# A nanobody at a helical patch of SprT

A leucine at the end of a helix marks this site on SprT, a protein from Gammaproteobacteria. Nonpolar side chains lie on one side of it and charged ones on the other, and the starting nanobody meets it with both CDR2 and CDR3.

Target sequence, possibly a single domain: MNTLIQPINTEQQAEVRQETQRYIALAGELLDREFAPIEVKFDLSGTTAGMFKFDGERSLIRYNPWIFAKYYEENLHDTVPHEVAHYIVHSIKGNRRLKPHGREWQSLMQAFGANPSATFKLDLEGIPQRKQRTHDYHCGCRSHEVSTTRHHRMQRGATYLCRYCNGPLKYRGEQGASEVG

Starting nanobody: QVQLQESGGGTVQPGGSLKLSCSAAPELDLSSYAAGWFRQAPGQEREFVAGIENLLGLAYYADSVKGRFTISRDNAMNAVYLQMNSVKAEDTAVYYCAASKNILGLRNPGRILYWGQGTQVTVSS

Folding the sequences together gives this model.
Amino acid sequence: MNTLIQPINTEQQAEVRQETQRYIALAGELLDREFAPIEVKFDLSGTTAGMFKFDGERSLIRYNPWIFAKYYEENLHDTVPHEVAHYIVHSIKGNRRLKPHGREWQSLMQAFGANPSATFKLDLEGIPQRKQRTHDYHCGCRSHEVSTTRHHRMQRGATYLCRYCNGPLKYRGEQGASEVG
Amino acid sequence: QVQLQESGGGTVQPGGSLKLSCSAAPELDLSSYAAGWFRQAPGQEREFVAGIENLLGLAYYADSVKGRFTISRDNAMNAVYLQMNSVKAEDTAVYYCAASKNILGLRNPGRILYWGQGTQVTVSS
Repeated sequence: MNTLIQPINTEQQAEVRQETQRYIALAGELLDREFAPIEVKFDLSGTTAGMFKFDGERSLIRYNPWIFAKYYEENLHDTVPHEVAHYIVHSIKGNRRLKPHGREWQSLMQAFGANPSATFKLDLEGIPQRKQRTHDYHCGCRSHEVSTTRHHRMQRGATYLCRYCNGPLKYRGEQGASEVG
Repeated sequence: QVQLQESGGGTVQPGGSLKLSCSAAPELDLSSYAAGWFRQAPGQEREFVAGIENLLGLAYYADSVKGRFTISRDNAMNAVYLQMNSVKAEDTAVYYCAASKNILGLRNPGRILYWGQGTQVTVSS
């Protein structure tokens, strides 16, 4: 059986946009304020289901259409309010230094009737993902998958310690990119 | 019995300052409610003055008091406060602490779940 998931279709995308708007309207009722509609894109890939982005001028929400295809109802009822809650907090608090999933965000998620958990742990088998190179290190107690950036720093002399045993990380090899094609 | 109790009322000169306090009984966890202040001048209906809502802690003010009054909440003290600055004669009223389920209820006297007994503020030369 082919495990590769196809992305949500245009009808499903319309429903996701509609649900996004519904949560924005709900926030407006709860807070007695108006919030503008937000631009929505279905261009997110990899292991992240959704993302609220503000670039200094524009706000937008990006959804992963493959993750939504695999877990449509879960994402419709959890990921959508998750990203809307970020938009609402940002719209009100702006440049204030707030934790992304702090009390403000959690209060909104609860008011939306959605799961306030910051992590979304679902089986992603069949979801298209970019392979990232990782570099295998070991400290004496466990293996560590280290980013290419940190790996290069270590190759240049940086020393990193295991947070569990405090032993130095030592290189063992490259993971996730066995053959360049 | 008494769920919300105001204090801090009194006489103040125009342009002066006064701070009102509202303490909730221990069995009423004020942080779970939208809380704020209404006022009523003689011959007038109660009007919303200021409120702080229980989701994001946003403060809301009537137009007549914006820039002059500041509402705050102290969850450890189970209290809400109204700092009144640059007071005017039209601020003379009985001030009532109020709590409701949410900010929409706080703006509507008919949806208030708990009222205080009121404290008189008189702005007089």

Every structure and outcome here is a computed prediction, untested by experiment. Numbering runs sequentially along each chain, and residues belong to the binder unless assigned to the target. The central leucine is target L31. Each step modifies the running best, at first the starting design, and is judged against it.

## CDR2 and the surroundings of target L31

The first step, L58F+L104F, replaces a CDR2 leucine resting on target I92 and a CDR3 leucine beside target D32. It leaves the predicted hold on the target looser. No reliable pose emerges, so the contacts cannot show which ring is responsible. The starting design is kept.

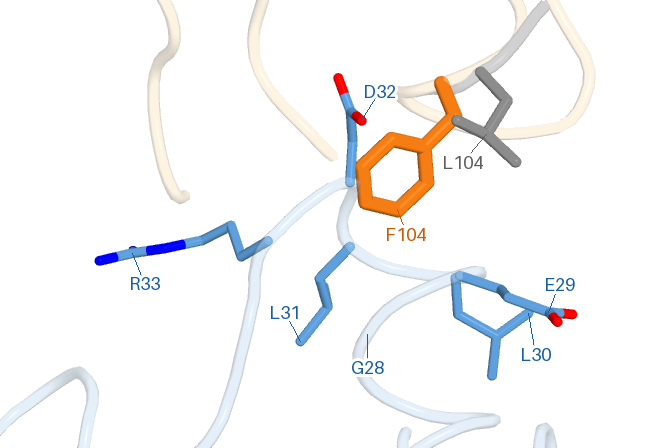
L104F near target D32, overlaid on the earlier pose, with the old side chain gray, the new one orange and target residues blue. In every panel, a dashed line is a polar contact in that particular model; a bond that most other predictions lack is treated as absent in the text.

L55I alters a leucine that touches target L30, L31, S107 and A111 and hydrogen-bonds to target S107 through its backbone. The modelled complex shows improved binding, and I55 is carried forward. Isoleucine gives up target L30 and the hydrogen bond but takes over target L108 from L56. Branching closer to the backbone probably suits this largely nonpolar surface.

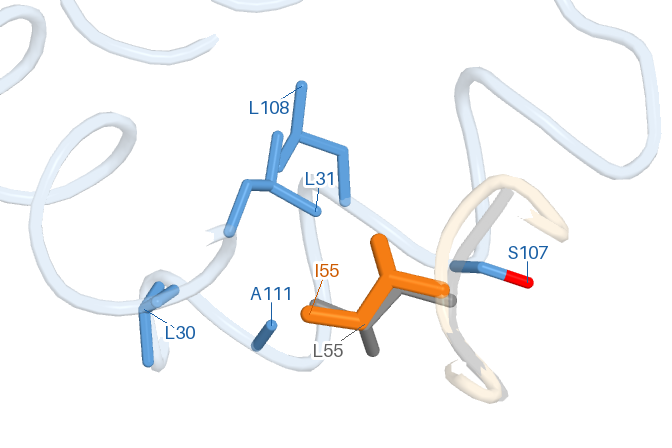
L55I among target L30, L31, S107, L108 and A111.

I55Q+A59P changes that isoleucine and an alanine that only grazes target R33. Should the binder carry both, its predicted affinity will fall sharply. The variant has no dependable pose. An amide may sit poorly among the target's leucines, or proline may distort CDR2.

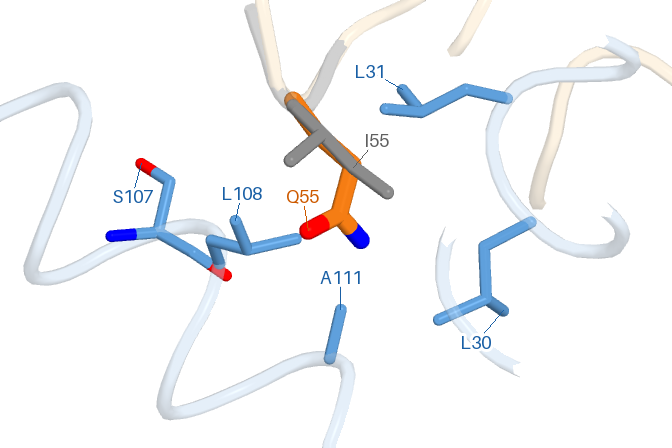
I55Q overlaid on the earlier pose, near target L31, L108 and A111.

S31P+L56Y replaces a CDR1 serine with no lasting target contact and a leucine lying against target L31, I92 and E104. Computed binding is greatly reduced, and the binder cannot be placed with confidence. Tyrosine may be too large here, although the proline could also be responsible.

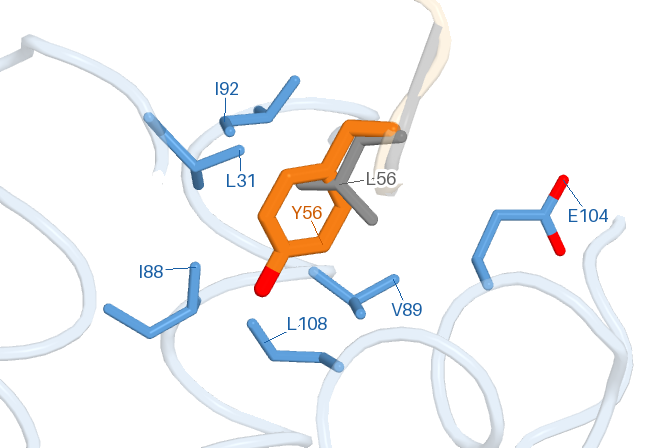
L56Y overlaid on the earlier pose, near target L31, I92 and E104.

L58Y+Y60F affects a leucine now touching target R33 and I92, and a tyrosine hydrogen-bonded to the backbone of target L31. What this variant is predicted to do to binding is weaken it severely. No convincing pose remains. Phenylalanine lacks the hydroxyl that presumably makes the bond, while the new ring at 58 may crowd its neighbours.

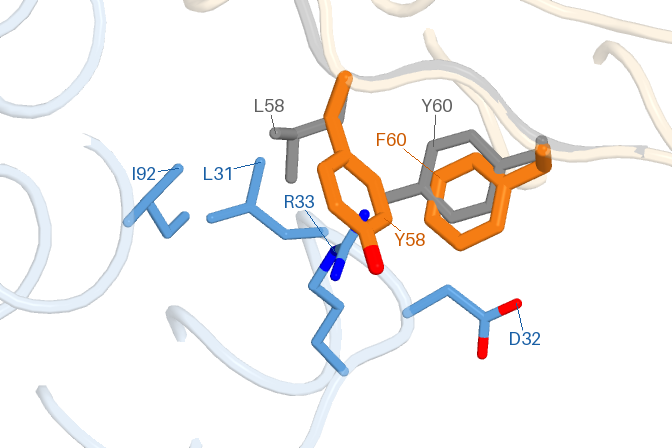
L58Y+Y60F overlaid on the earlier pose, beside target L31, R33 and I92.

E53V replaces a glutamate that merely brushes target L31. The predicted hold becomes far looser, with no trustworthy pose, and the L55I design remains the running best. So light a contact does not explain the loss; the glutamate may help shape CDR2.

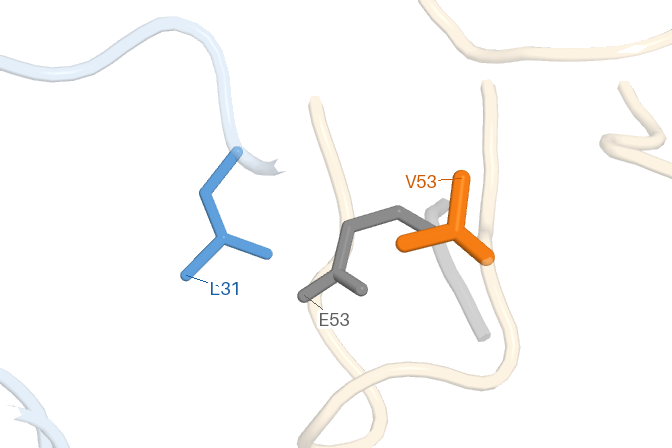
E53V beside target L31.

## The acidic edge and the nonpolar patch

N102F+L104R changes two CDR3 residues, an asparagine without steady target contact and the leucine beside target D32. The complex shows improved binding in the prediction, and the pair joins the running best. F102 reaches target L30, while R104 forms salt bridges with target E29 and D32. Both the added nonpolar contact and the matching of charges plausibly help, but their shares are unknown.

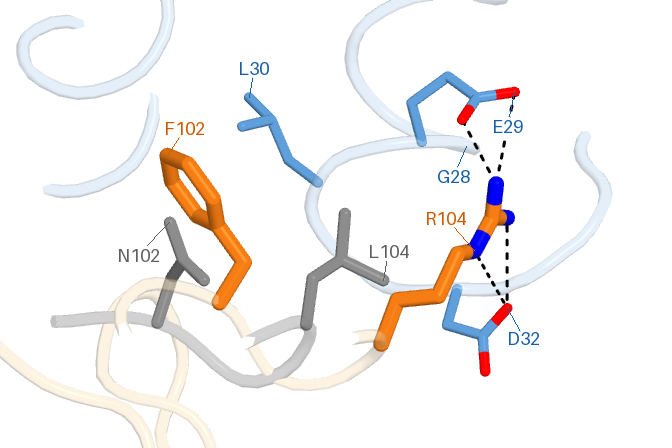
N102F+L104R near target E29, L30 and D32.

I55W replaces the isoleucine, which now contacts target L30, L31, S107, L108 and A111. With tryptophan here, the expected affinity drops steeply, and no reliable pose is found. The indole is probably too bulky for a space that accommodates leucine or isoleucine.

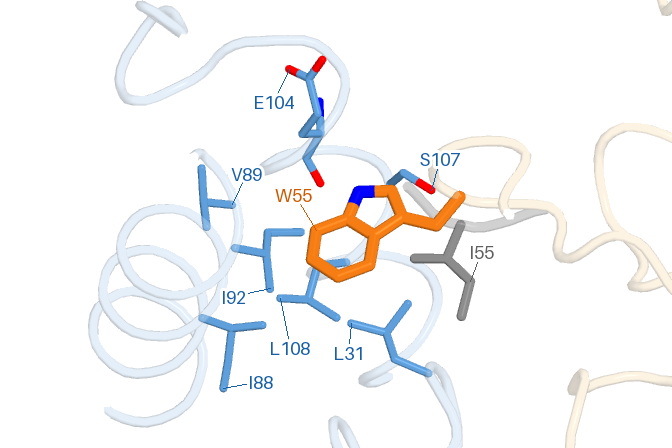
I55W near target L31, I92, S107 and L108.

L56F+F102H exchanges the leucine on target L31 and E104 and the phenylalanine on target L30. Predicted binding is reduced. F56 additionally reaches target V89 and I92, and H102 stays on target L30, but I55 loses target A111. The larger residue at 56 may displace its neighbour, and histidine is a more polar partner for a leucine.

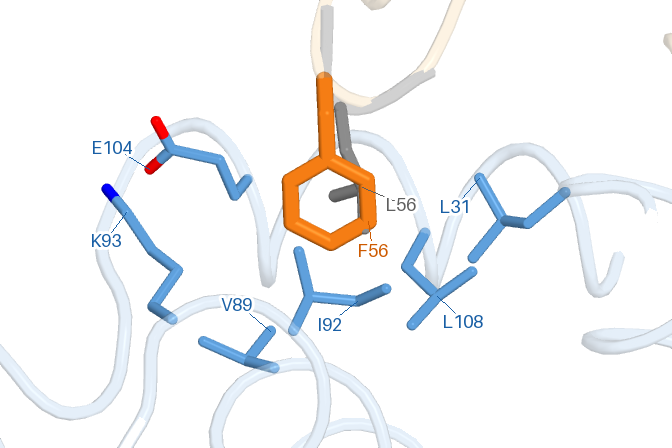
L56F among target L31, V89, I92 and E104.

R104K+R107K replaces the arginine bridging target E29 and D32 and another paired with target D32. The computed effect on binding is to improve it, and both lysines are retained. K104 keeps the salt bridge to target E29 and still touches target D32, whose ionic partner is now K107 alone. The contacts do not explain the gain, though one lysine per carboxylate may be an easier fit.

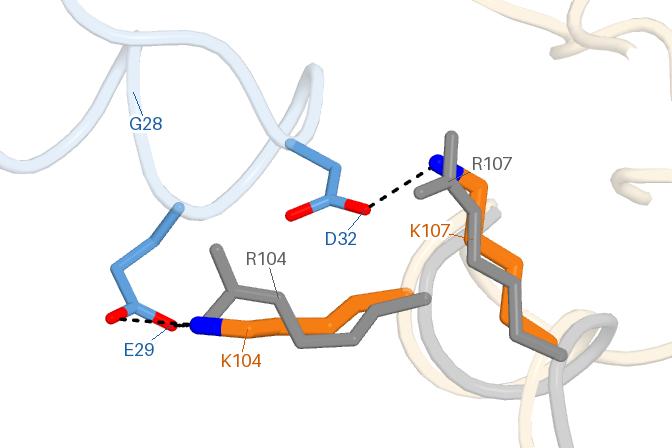
R104K+R107K facing target E29 and D32.

I103M changes the CDR3 isoleucine resting on target L31. It loosens the modelled hold, so the isoleucine stays. M103 adds contact with target D32 and a backbone-to-backbone hydrogen bond with target L30. F102 gains target L26 and E29, and L56 gains target I92, while I55 loses target L30. Methionine's flexibility, or that shift at I55, may outweigh the additions.

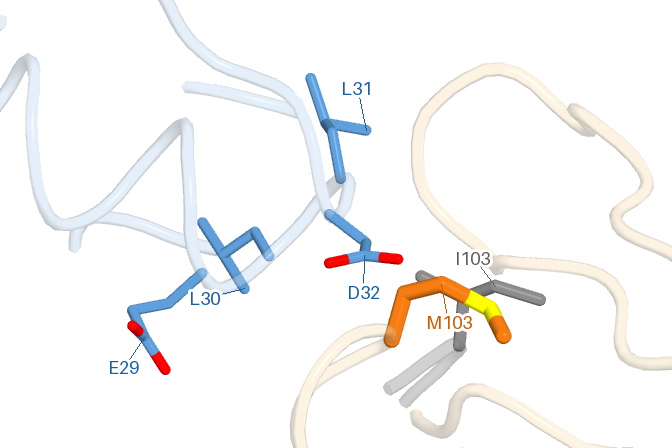
I103M beside target L30, L31 and D32.

## The rim and centre of the contact surface

E53D+L56R shortens the glutamate on target L31 and puts a charge in place of the leucine on target L31 and E104. The complex is predicted to show badly impaired binding, and no credible pose results. Arginine could in principle pair with target E104, but the surroundings are largely nonpolar. The shorter acid at 53 may also contribute.

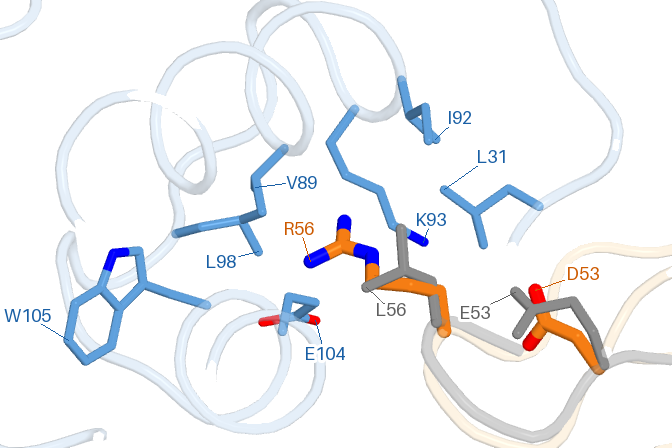
E53D+L56R overlaid on the earlier pose, near target L31, I92 and E104.

L58Q+Y60E replaces the leucine on target R33 and I92 and the tyrosine, here hydrogen-bonded to target R33 as well as the target L31 backbone. Should the binder carry this pair, its computed affinity will fall a long way. Q58 keeps target I92 and hydrogen-bonds to target K93, and L56 gains target I92, but E60 only skims target L31. Losing the tyrosine's bonds is a plausible cause, though it is not isolated.

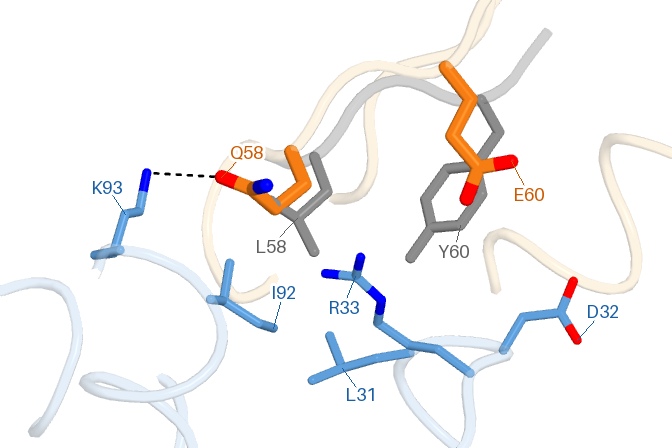
L58Q+Y60E near target L31, R33, I92 and K93.

N54P+F102L changes a CDR2 asparagine with no persistent target contact and the phenylalanine on target L30. Predicted binding is enhanced, and both replacements enter the running best. L102 keeps target L30, K104 lies closer against target E29, and P54 stays clear of the target. Proline may stiffen CDR2 in a useful shape, or leucine may fit better than the ring.

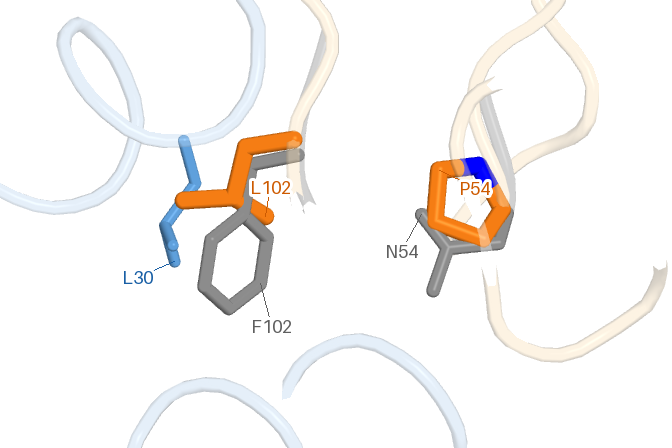
N54P+F102L, with target L30.

L56S removes most of the side chain lying against target L31 and E104. What it does to modelled binding is reduce it drastically, leaving no dependable pose. Because the replacement comes alone, it suggests that the interface needs the nonpolar bulk of L56.

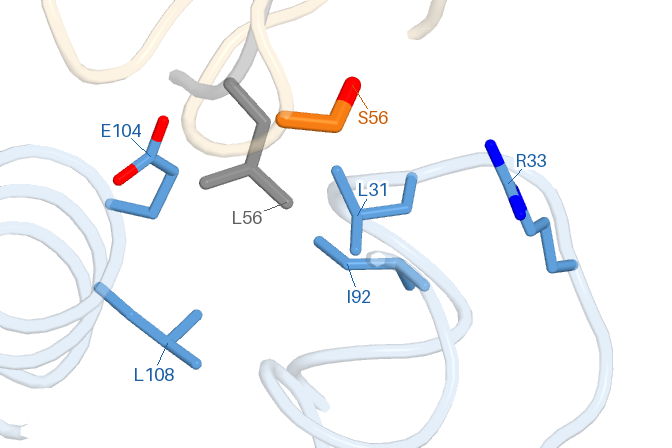
L56S near target L31, I92, E104 and L108.

L56F+K104R replaces the same leucine and the lysine that touches target D32 and pairs with target E29. The predicted hold is looser. F56 adds target I88, V89, I92 and K93, but I55 again loses target A111, and L58 loses target R33. R104 pairs with target D32 instead of E29. Both variants containing F56 thus seem to gain contacts at a neighbour's expense, although neither tests the ring alone.

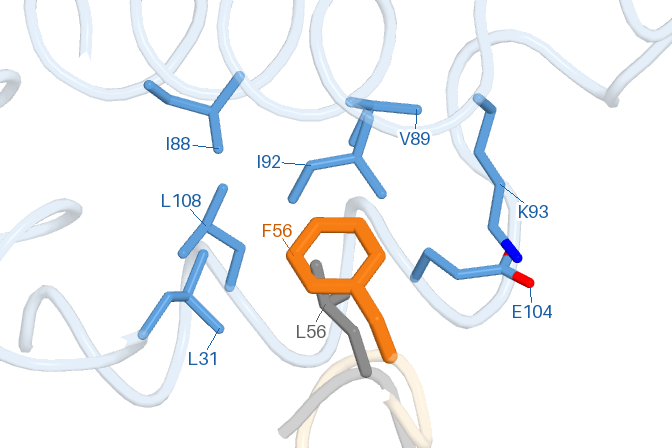
L56F among target L31, I88, V89, I92, K93 and E104.

Y60R replaces the tyrosine bonded to the target L31 backbone. The complex shows greatly impaired binding in the model. Arginine hydrogen-bonds to the backbone of target L31 and D32, and I103 gains target D32, while L58 loses target R33. A hydrogen bond alone therefore appears insufficient. The rigid ring may matter, or the new charge may be unwelcome near target R33.

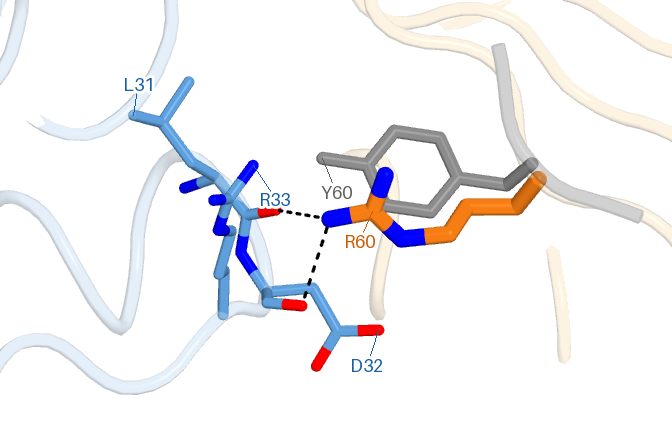
Y60R beside target L31, D32 and R33.

## What SprT asks of a binder

The best design overall combines N54P+L55I+N102L+L104K+R107K. It has a confidently modelled interface and is predicted to bind far better than the starting nanobody.

Final nanobody: QVQLQESGGGTVQPGGSLKLSCSAAPELDLSSYAAGWFRQAPGQEREFVAGIEPILGLAYYADSVKGRFTISRDNAMNAVYLQMNSVKAEDTAVYYCAASKLIKGLKNPGRILYWGQGTQVTVSS

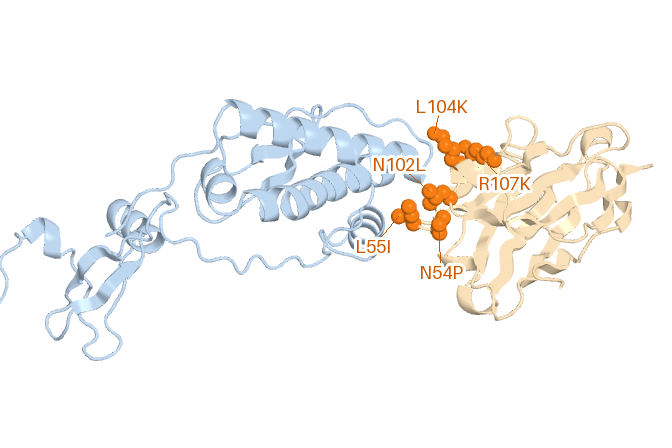
The final complex, with the target pale blue, the binder pale orange and side chains that differ from the start as orange spheres.

The predictions favor medium-sized aliphatic side chains around target L31: isoleucine at 55, reaching target L108 and A111, leucine at 56 and isoleucine at 103. Leucines at 58 and 102 extend this surface to target I92 and L30. Tyrosine is preferred at 60, where it bonds to the target backbone, and glutamate at 53, despite its modest contact. Lysines at 104 and 107 complement target E29 and D32, and proline is accepted at 54, though the support for these comes from paired replacements.

The predictions most clearly disfavor valine at 53, tryptophan at 55, serine at 56, methionine at 103 and arginine at 60. Variants with aromatic or polar residues at 55, 56 or 58 all fare worse, mostly in combination with another replacement. Extra contacts are a poor guide on this surface, particularly when they come at the cost of those made by I55 and L58.